The target was a primase-like DNA-binding domain-containing protein from Rhodovulum.

Target sequence: YREESDPVGAFLTESAIVTGAEADFIYSRELIEAFNFWLEDRGETRWGGRTVSNRLKQKASRWRHPHTGKSFIPAKRDATGYRGLRFTDEFAVRMADRRDHGGAGAPVAEPF

Starting nanobody, numbered sequentially along the chain: EVQLVESGGGLVQAGGSLRLSCVASGIITDDDAMAWYRQPPGNERDWVATILGDRTDYADSVKGRFTVSRDNAKNTLYLQMNSLEPEDTATYYCWDFDRDIWGQGTLVTVSS

In silico complex, binder last:
């Protein structure tokens, strides 16, 4: 039910950990592709990068971990992304396995 | 096309204050994530502060001394810097997340 009304929220809940740590960082293009991989893995159609990016930013502005107060924020290293966020080990393995064996949802660098 | 121009840098004694401005040539709103970064001489660019909606976040080294704010009517981002230390010497840049653009920077030198 909530998935249908907030797929970005569901994706983050299933696939990511909000650590608040400076060392944890996911590039925007990686996060967008990861979300679209998650959608395709569920039989859903990919979203445009701008739409995903706007929804991720909306989540960053509002979310705090209920027990730790930790959050993630828009940030810049050599490219744009989010600080304080990493993939779960399980999801990272799934993405790596899909790239190696199937090619479906293979990462595509999209300008954003 | 939007451009960012920083100003307000200069030479100041330790313990002093400066207010930096970043004027955008286009409209900025509360939905725009904007940040201050700084690059000390001979070093990499470091994150200083971020503003997105009502959320502000600061690097530990500047918490309690620096305040980021925004005046959307003037398309301007501010950084109020108090209790300046020689370690704050750097070129300060503003950054817009959605547009992934930087200003040209404004130099702050804090003498001991």
């Amino acid at each position: 039910y909530r998935e249908e009304s907030d797929p970005v929220g569901a994706f983050l809940t299933e696939s990511a950990i909000v650590t608040g740590a400076e060392a944890d960082f996911i590039y925007s293009r990686e996060l967008i592709e990861a979300f679209n991989f998650w959608l395709e893995d569920r039989g859903e159609t990919r979203w445009g990068g701008r739409t995903v990016s706007n929804r991720l930013k909306q989540k960053a502005s509002r979310w705090r971990h209920p027990h730790t107060g930790k959050s993630f924020i828009p940030a810049k290293r050599d490219a744009t992304g989010y600080r304080g966020l990493r993939f779960t080990d399980e999801f990272a393995v799934r993405m790596a396995d899909r790239r190696d064996h199937g090619g479906a949802g293979a990462p595509v660098a999209e300008p954003f | 096309e939007v451009q960012l121009v920083e100003s307000g840098g200069g030479l100041v004694q330790a313990g002093g204050s400066l207010r930096l401005s970043c004027v955008a040539s286009g409209i900025i709103t509360d939905d725009d994530a904007m940040a201050w970064y700084r690059q000390p001489p001979g070093n990499e660019r470091d994150w200083v502060a971020t503003i997105l909606g009502d959320r502000t976040d600061y690097a530990d080294s500047v918490k309690g001394r620096f305040t980021v704010s925004r005046d959307n009517a003037k398309n301007t981002l501010y950084l109020q810097m108090n209790s300046l230390e020689p370690e704050d010497t750097a070129t300060y840049y503003c950054w817009d997340f959605d547009r992934d653009i930087w200003g040209q920077g404004t130099l702050v030198t804090v003498s001991s």

Nothing was measured at the bench, and every structure and effect on binding described here is a computed prediction.

The T56K variant's affinity for the target was estimated to be close to that of the starting nanobody. Position 56 lies in the binder's CDR2, and neither threonine nor lysine made a steady contact from there. The added length and positive charge apparently had nothing to act on, and the starting design stood as the current lead.

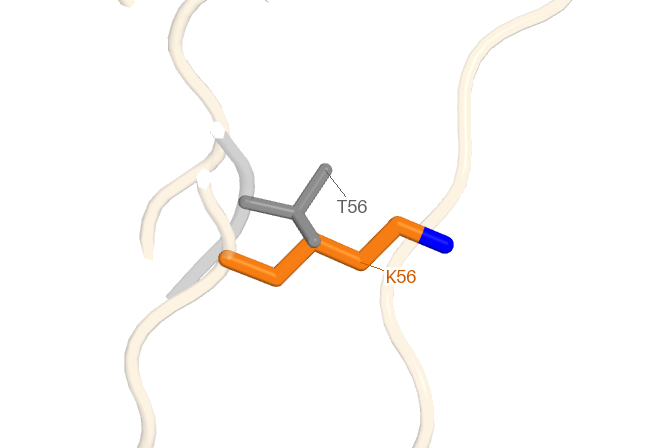
The binder's T56K mutation, with the old side chain gray and the new one orange; target residues, blue in these close-ups, are too distant to appear here. Dashes in these pictures mark polar contacts in a single prediction; the discussion ignores those that don't recur across predictions.

The F97W mutant was classified as strongly affinity-reducing in the prediction. In the current lead, F97 of CDR3 packed against the target's K57, P74, T80 and Y82. With tryptophan there, the complex could not be modelled with confidence. The larger indole ring may not have fitted among those residues, though there was no reliable structure to confirm this. F97 stayed.

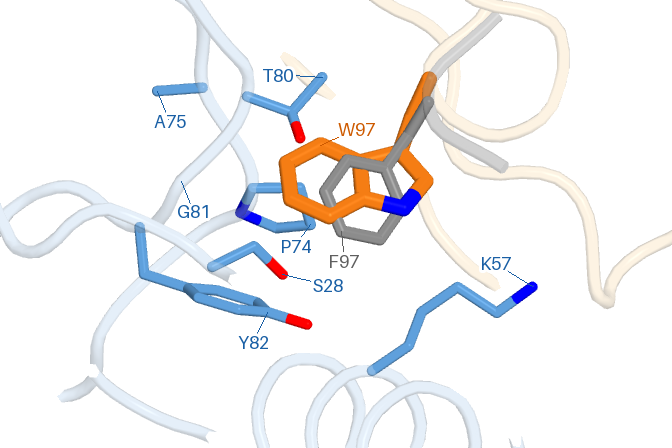
F97W with the target's K57, P74, T80 and Y82.

Applied to the current lead, D100L was predicted to disfavor binding heavily. The binder's D100, also in CDR3, formed a salt bridge with the target's K76 and rested against T80. Leucine is similar to aspartate in size but has no charge to offer a lysine. The variant had no dependable binding pose and was dropped.

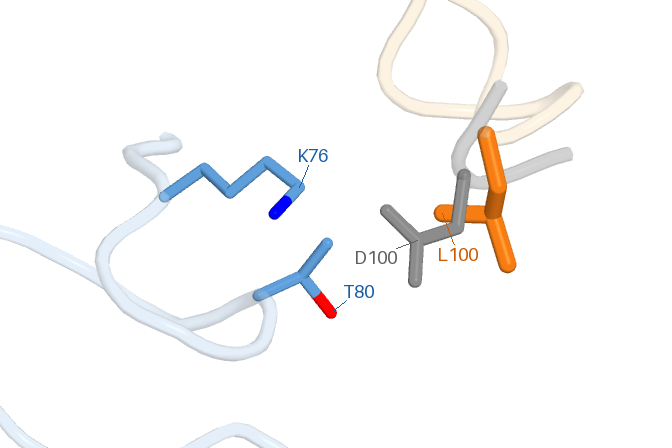
D100L with the target's K76 and T80.

The nanobody carrying D100Y was computed to underperform the current lead by a wide margin. Tyrosine can make hydrogen bonds, and aromatic rings sometimes lie favorably against lysine, yet this variant also gave no trustworthy pose. A neutral ring seemed a poor substitute for the carboxylate that paired with the target's K76, so D100 remained.

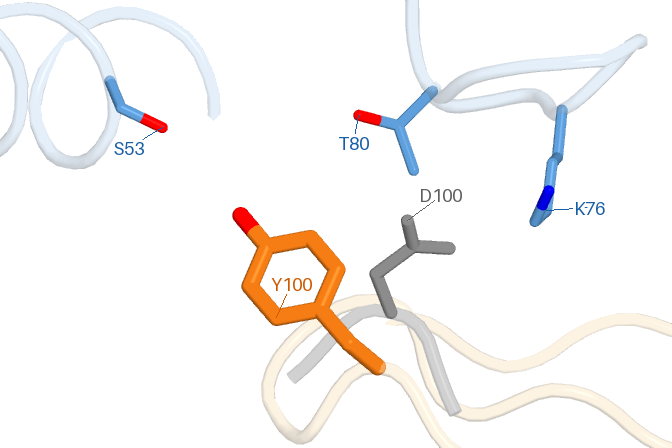
D100Y with the target's S53, K76 and T80.

In the L52A variant, predicted recognition of the target was poorer than in the current lead. L52 of CDR2 packed against the target's K57 and S61, both helical, and P74 on a strand, whereas alanine only grazed S61. The binder's R55 also lost its hydrogen bonds to the backbone of the target's A60 and F72. This suggested that leucine both filled space and helped position the rest of its loop, and it was retained.

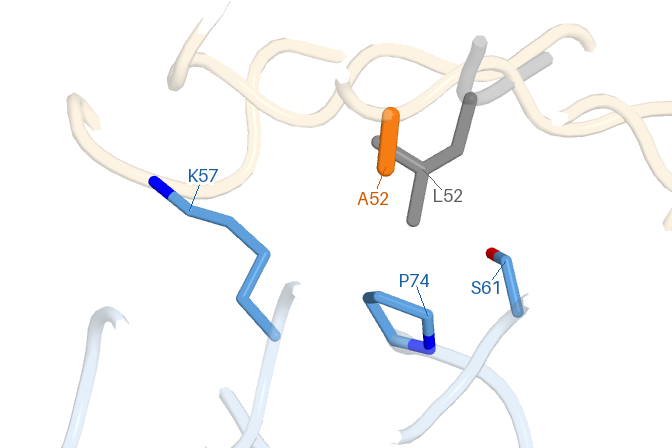
L52A with the target's K57, S61 and P74.

Within the binder, the G53N change increased modelled affinity for the target. Neither the glycine nor the asparagine at this CDR2 position touched the target consistently, so the contacts did not explain the gain. Replacing glycine limits backbone freedom and may have steadied the loop, but that is conjecture. The G53N variant became the current lead.

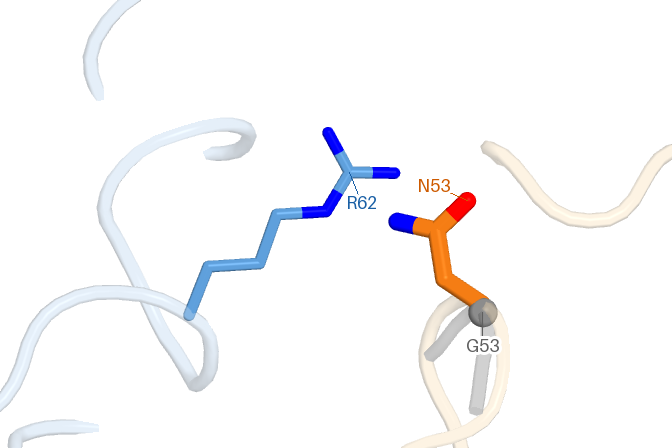
G53N with the target's R62.

The D57V variant's affinity was estimated to be about the same as that of the current lead. Both aspartate and valine at this CDR2 position packed against the target's I73. Elsewhere, the binder's W47 gained contact with the target's E22, L52 reached A60, and N53 formed a hydrogen bond to S61, while R55 stopped packing against R64. These shifts brought no clear net benefit, and the mutation was not carried forward.

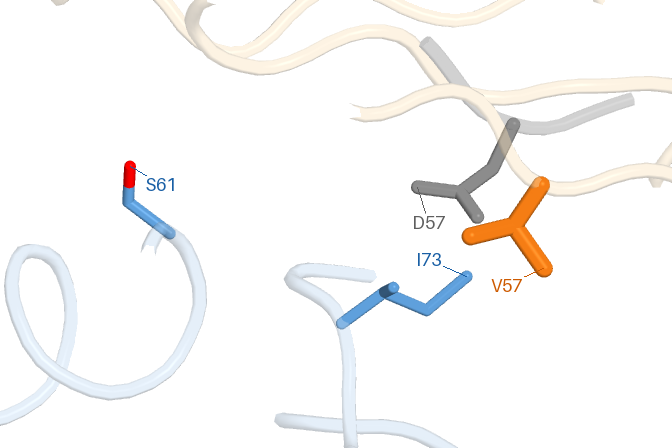
D57V with the target's S61 and I73.

For the N53Q mutant, the computed classification was affinity-neutral. Glutamine carries the same amide as asparagine on a longer chain, and it reached the target's S61, where N53 had no steady contact. Meanwhile the binder's R55 lost its packing against the target's R64. Either amide appeared acceptable here, and the current lead kept N53.

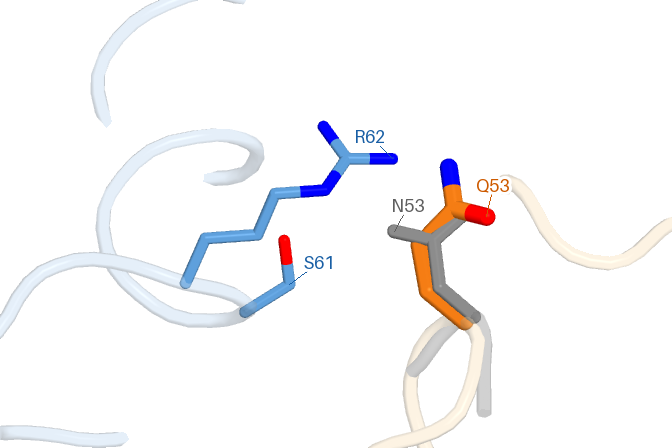
N53Q with the target's S61 and R62.

Introducing A33W into the current lead was predicted to disfavor binding severely. A33 of CDR1 set its methyl group against the target's P74, and the tryptophan variant could not be placed reliably on the target. An alanine that already touches its partner may leave little spare room, so crowding was the likely cause. The alanine stayed.

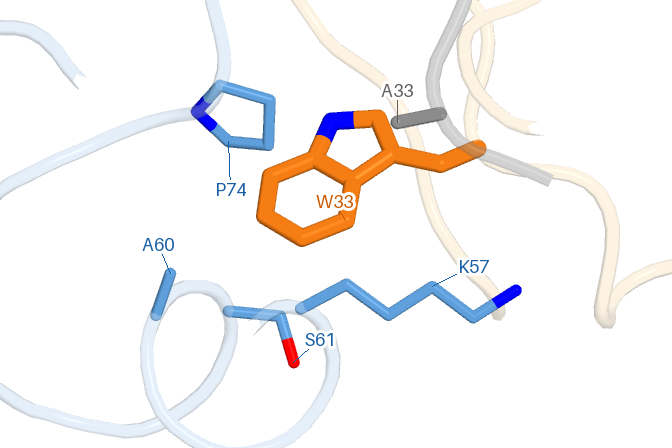
A33W with the target's K57, A60, S61 and P74.

With D100P, the nanobody fell far short of the current lead in predicted binding, and no convincing pose emerged. Proline removed the charge that had paired with the target's K76, along with the side chain that had touched T80. It may also have distorted the CDR3 backbone, although the leucine and tyrosine results suggested that losing the aspartate was damaging enough. The variant was set aside.

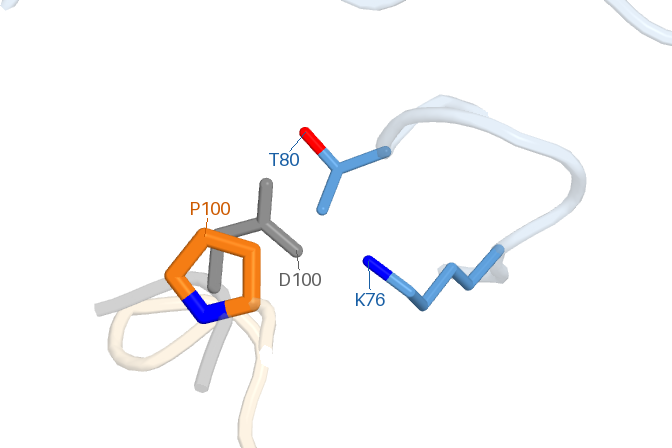
D100P with the target's K76 and T80.

In the F97L variant, modelled recognition of the target was much poorer than in the current lead. Leucine kept the hydrophobic character of the ring that had packed against the target's K57, P74, T80 and Y82, but swapped a flat shape for a branched one. The binding pose became uncertain, implying that hydrophobicity alone did not satisfy this site. The current lead was unchanged.

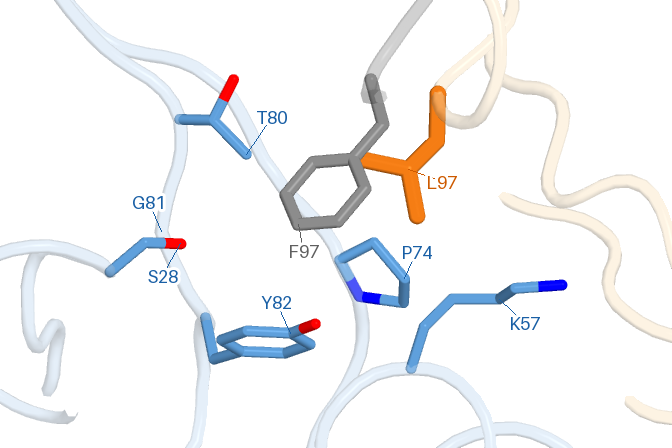
F97L with the target's K57, P74, T80 and Y82.

The F97S change raised the binder's predicted affinity for the target. Of the phenylalanine's partners, serine kept only P74. The binder's framework residue W47 gave up the target's I73 and gained E22, T50 of CDR2 picked up I73, and R55 lost its packing against R64. The binder's D60 also came near the target's E22, a potentially unfavorable pairing of like charges.

One reading is that a small side chain let the nanobody settle differently, whereas tryptophan and leucine neither reproduced the phenylalanine's fit nor freed enough room. The G53N/F97S design became the current lead.

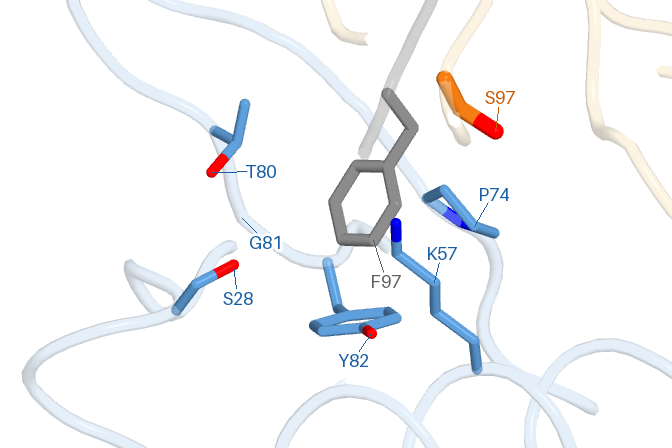
F97S with the target's K57, P74, T80 and Y82.

When D57V was tried on this background, affinity was estimated to be higher than that of the current lead. The binder's D57 now only brushed the target's I73, while valine packed against it, a natural pairing of two branched hydrocarbon side chains. The same mutation had been neutral before F97S, when aspartate still made that contact, so its value seemed to depend on how the nanobody was seated. G53N/D57V/F97S became the current lead.

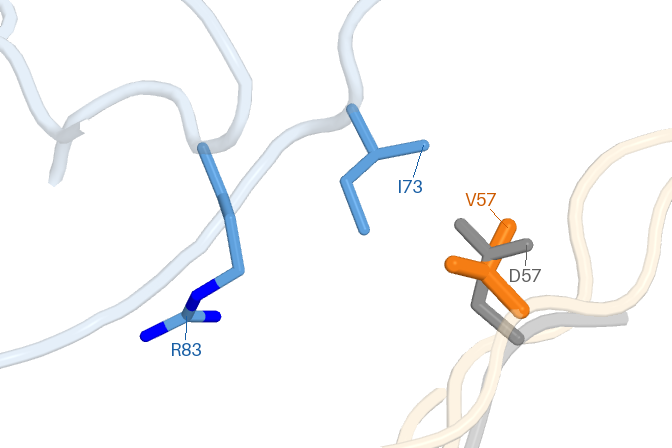
D57V with the target's I73 and R83.

The prediction placed the D100W mutant firmly in the affinity-reducing class. Tryptophan packed against the target's T80 but gave up the aspartate's salt bridge to K76, and the binder's framework residue Y37 lost its packing on that same lysine. The binder's D98 gained a salt bridge to the target's K57, which evidently did not compensate. The contacts around K76 appeared to be worth more than the new ones, and D100 was kept.

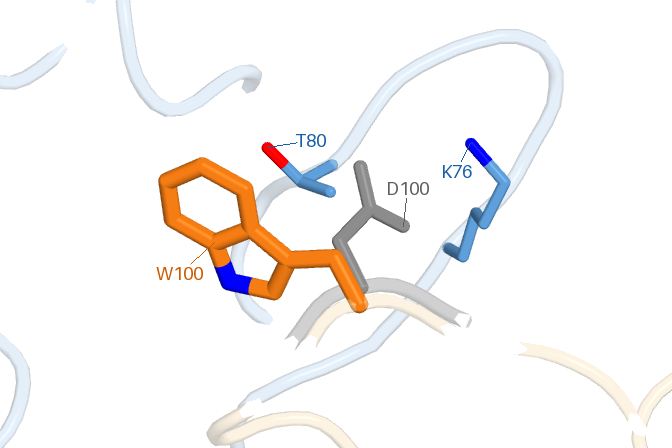
D100W with the target's K76 and T80.

On the current lead, D100S was expected to disfavor binding. Serine made only glancing contact with the target's K76 and T80 in place of the salt bridge. The penalty was milder than with leucine, tyrosine, proline or tryptophan, perhaps because a small polar residue is easier to accommodate. Still, every replacement had removed the negative charge and lowered predicted binding, which pointed to the charge itself as important. The variant was discarded.

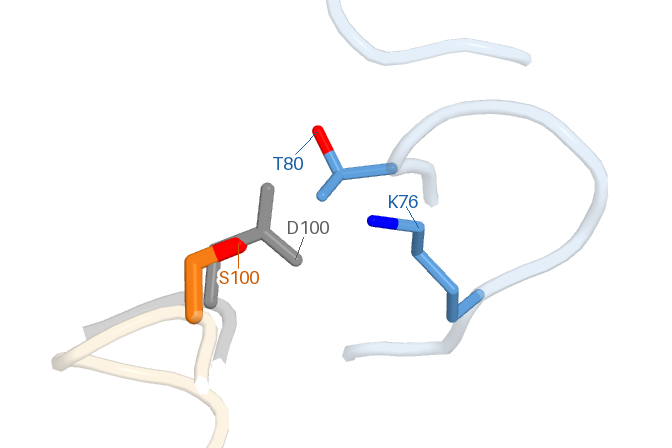
D100S with the target's K76 and T80.

The binder carrying L52S underperformed the current lead in modelled binding. L52 packed against the target's S61, which serine scarcely reached, and the binder's Y37 lost its packing against the target's K76. As with alanine, shortening this side chain thinned the local contact and disturbed another part of the interface. A hydroxyl apparently could not replace the leucine's bulk, so L52 remained.

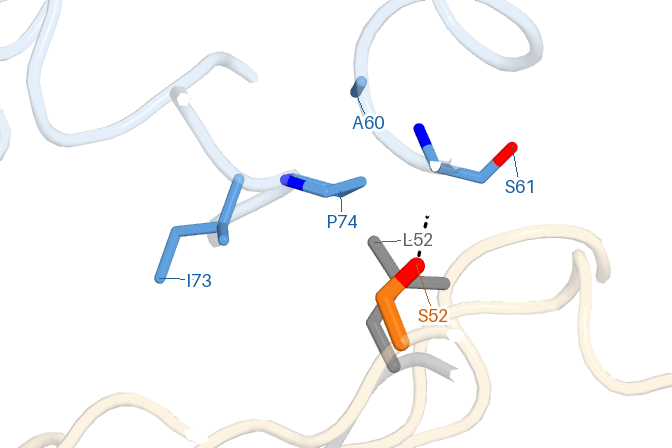
L52S with the target's A60, S61, I73 and P74.

In the S97G variant, computed recognition of the target was poorer than in the current lead. The binder's S97 lay against the target's P74, but glycine made no lasting contact, and the binder's Y37 again lost its packing against K76. The benefit of a smaller residue thus had a limit. Removing the side chain sacrificed the proline contact and may have made CDR3 too flexible, and serine was retained.

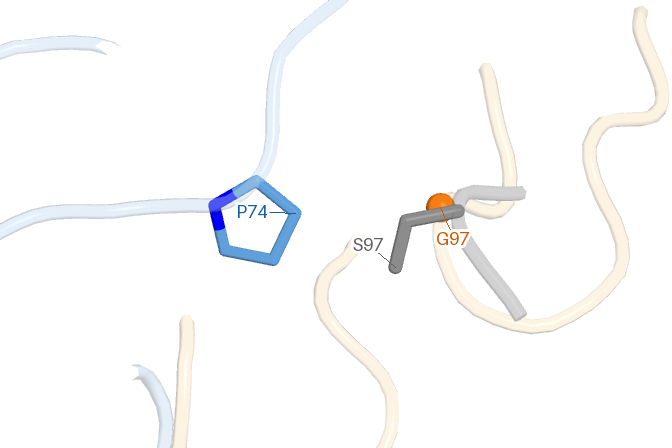
S97G with the target's P74.

The best design overall was G53N/D57V/F97S. It was predicted to bind far better than the starting nanobody, with a confidently modelled interface.

Final sequence: EVQLVESGGGLVQAGGSLRLSCVASGIITDDDAMAWYRQPPGNERDWVATILNDRTVYADSVKGRFTVSRDNAKNTLYLQMNSLEPEDTATYYCWDSDRDIWGQGTLVTVSS

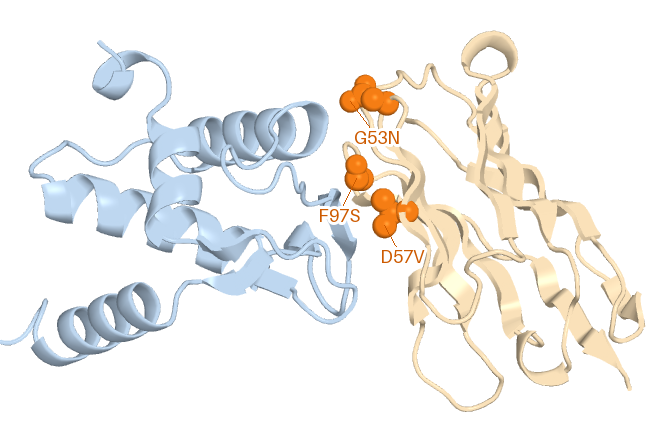
The whole final complex, with the target pale blue, the binder pale orange and the side chains that differ from the start shown as orange spheres.

Taken together, the predictions favored a binder that covers the target's strand from I73 to K76. The target's K76 called for a negatively charged partner, supplied by the binder's D100 and supported by packing from Y37, W95 and W102, with Y37 also hydrogen bonding to its backbone. The target's P74 was met by the binder's A33, W95 and S97. Alanine was much preferred to tryptophan at position 33, and serine was the best residue tried at 97. The target's I73 suited nonpolar contact from the binder's W47, T50 and V57, though the valine helped only once S97 was present.

Around the target's helical A60 and S61, the models favored leucine at binder position 52 and an amide at 53. In the final complex, N53 hydrogen bonded to both the side chain and backbone of S61, and the binder's R55 bonded to the backbone of A60 and to S71. R55, Y37 and the contacting tryptophans were never mutated, so their importance rests on modelled contacts alone.

The predictions argued against removing the charge at binder position 100, shrinking L52, placing a large ring at 33, or using tryptophan, leucine or glycine at 97. They did not reward contact for its own sake, since the best design gave up the original packing on the target's K57, T80 and Y82 while keeping a close fit along I73 to K76.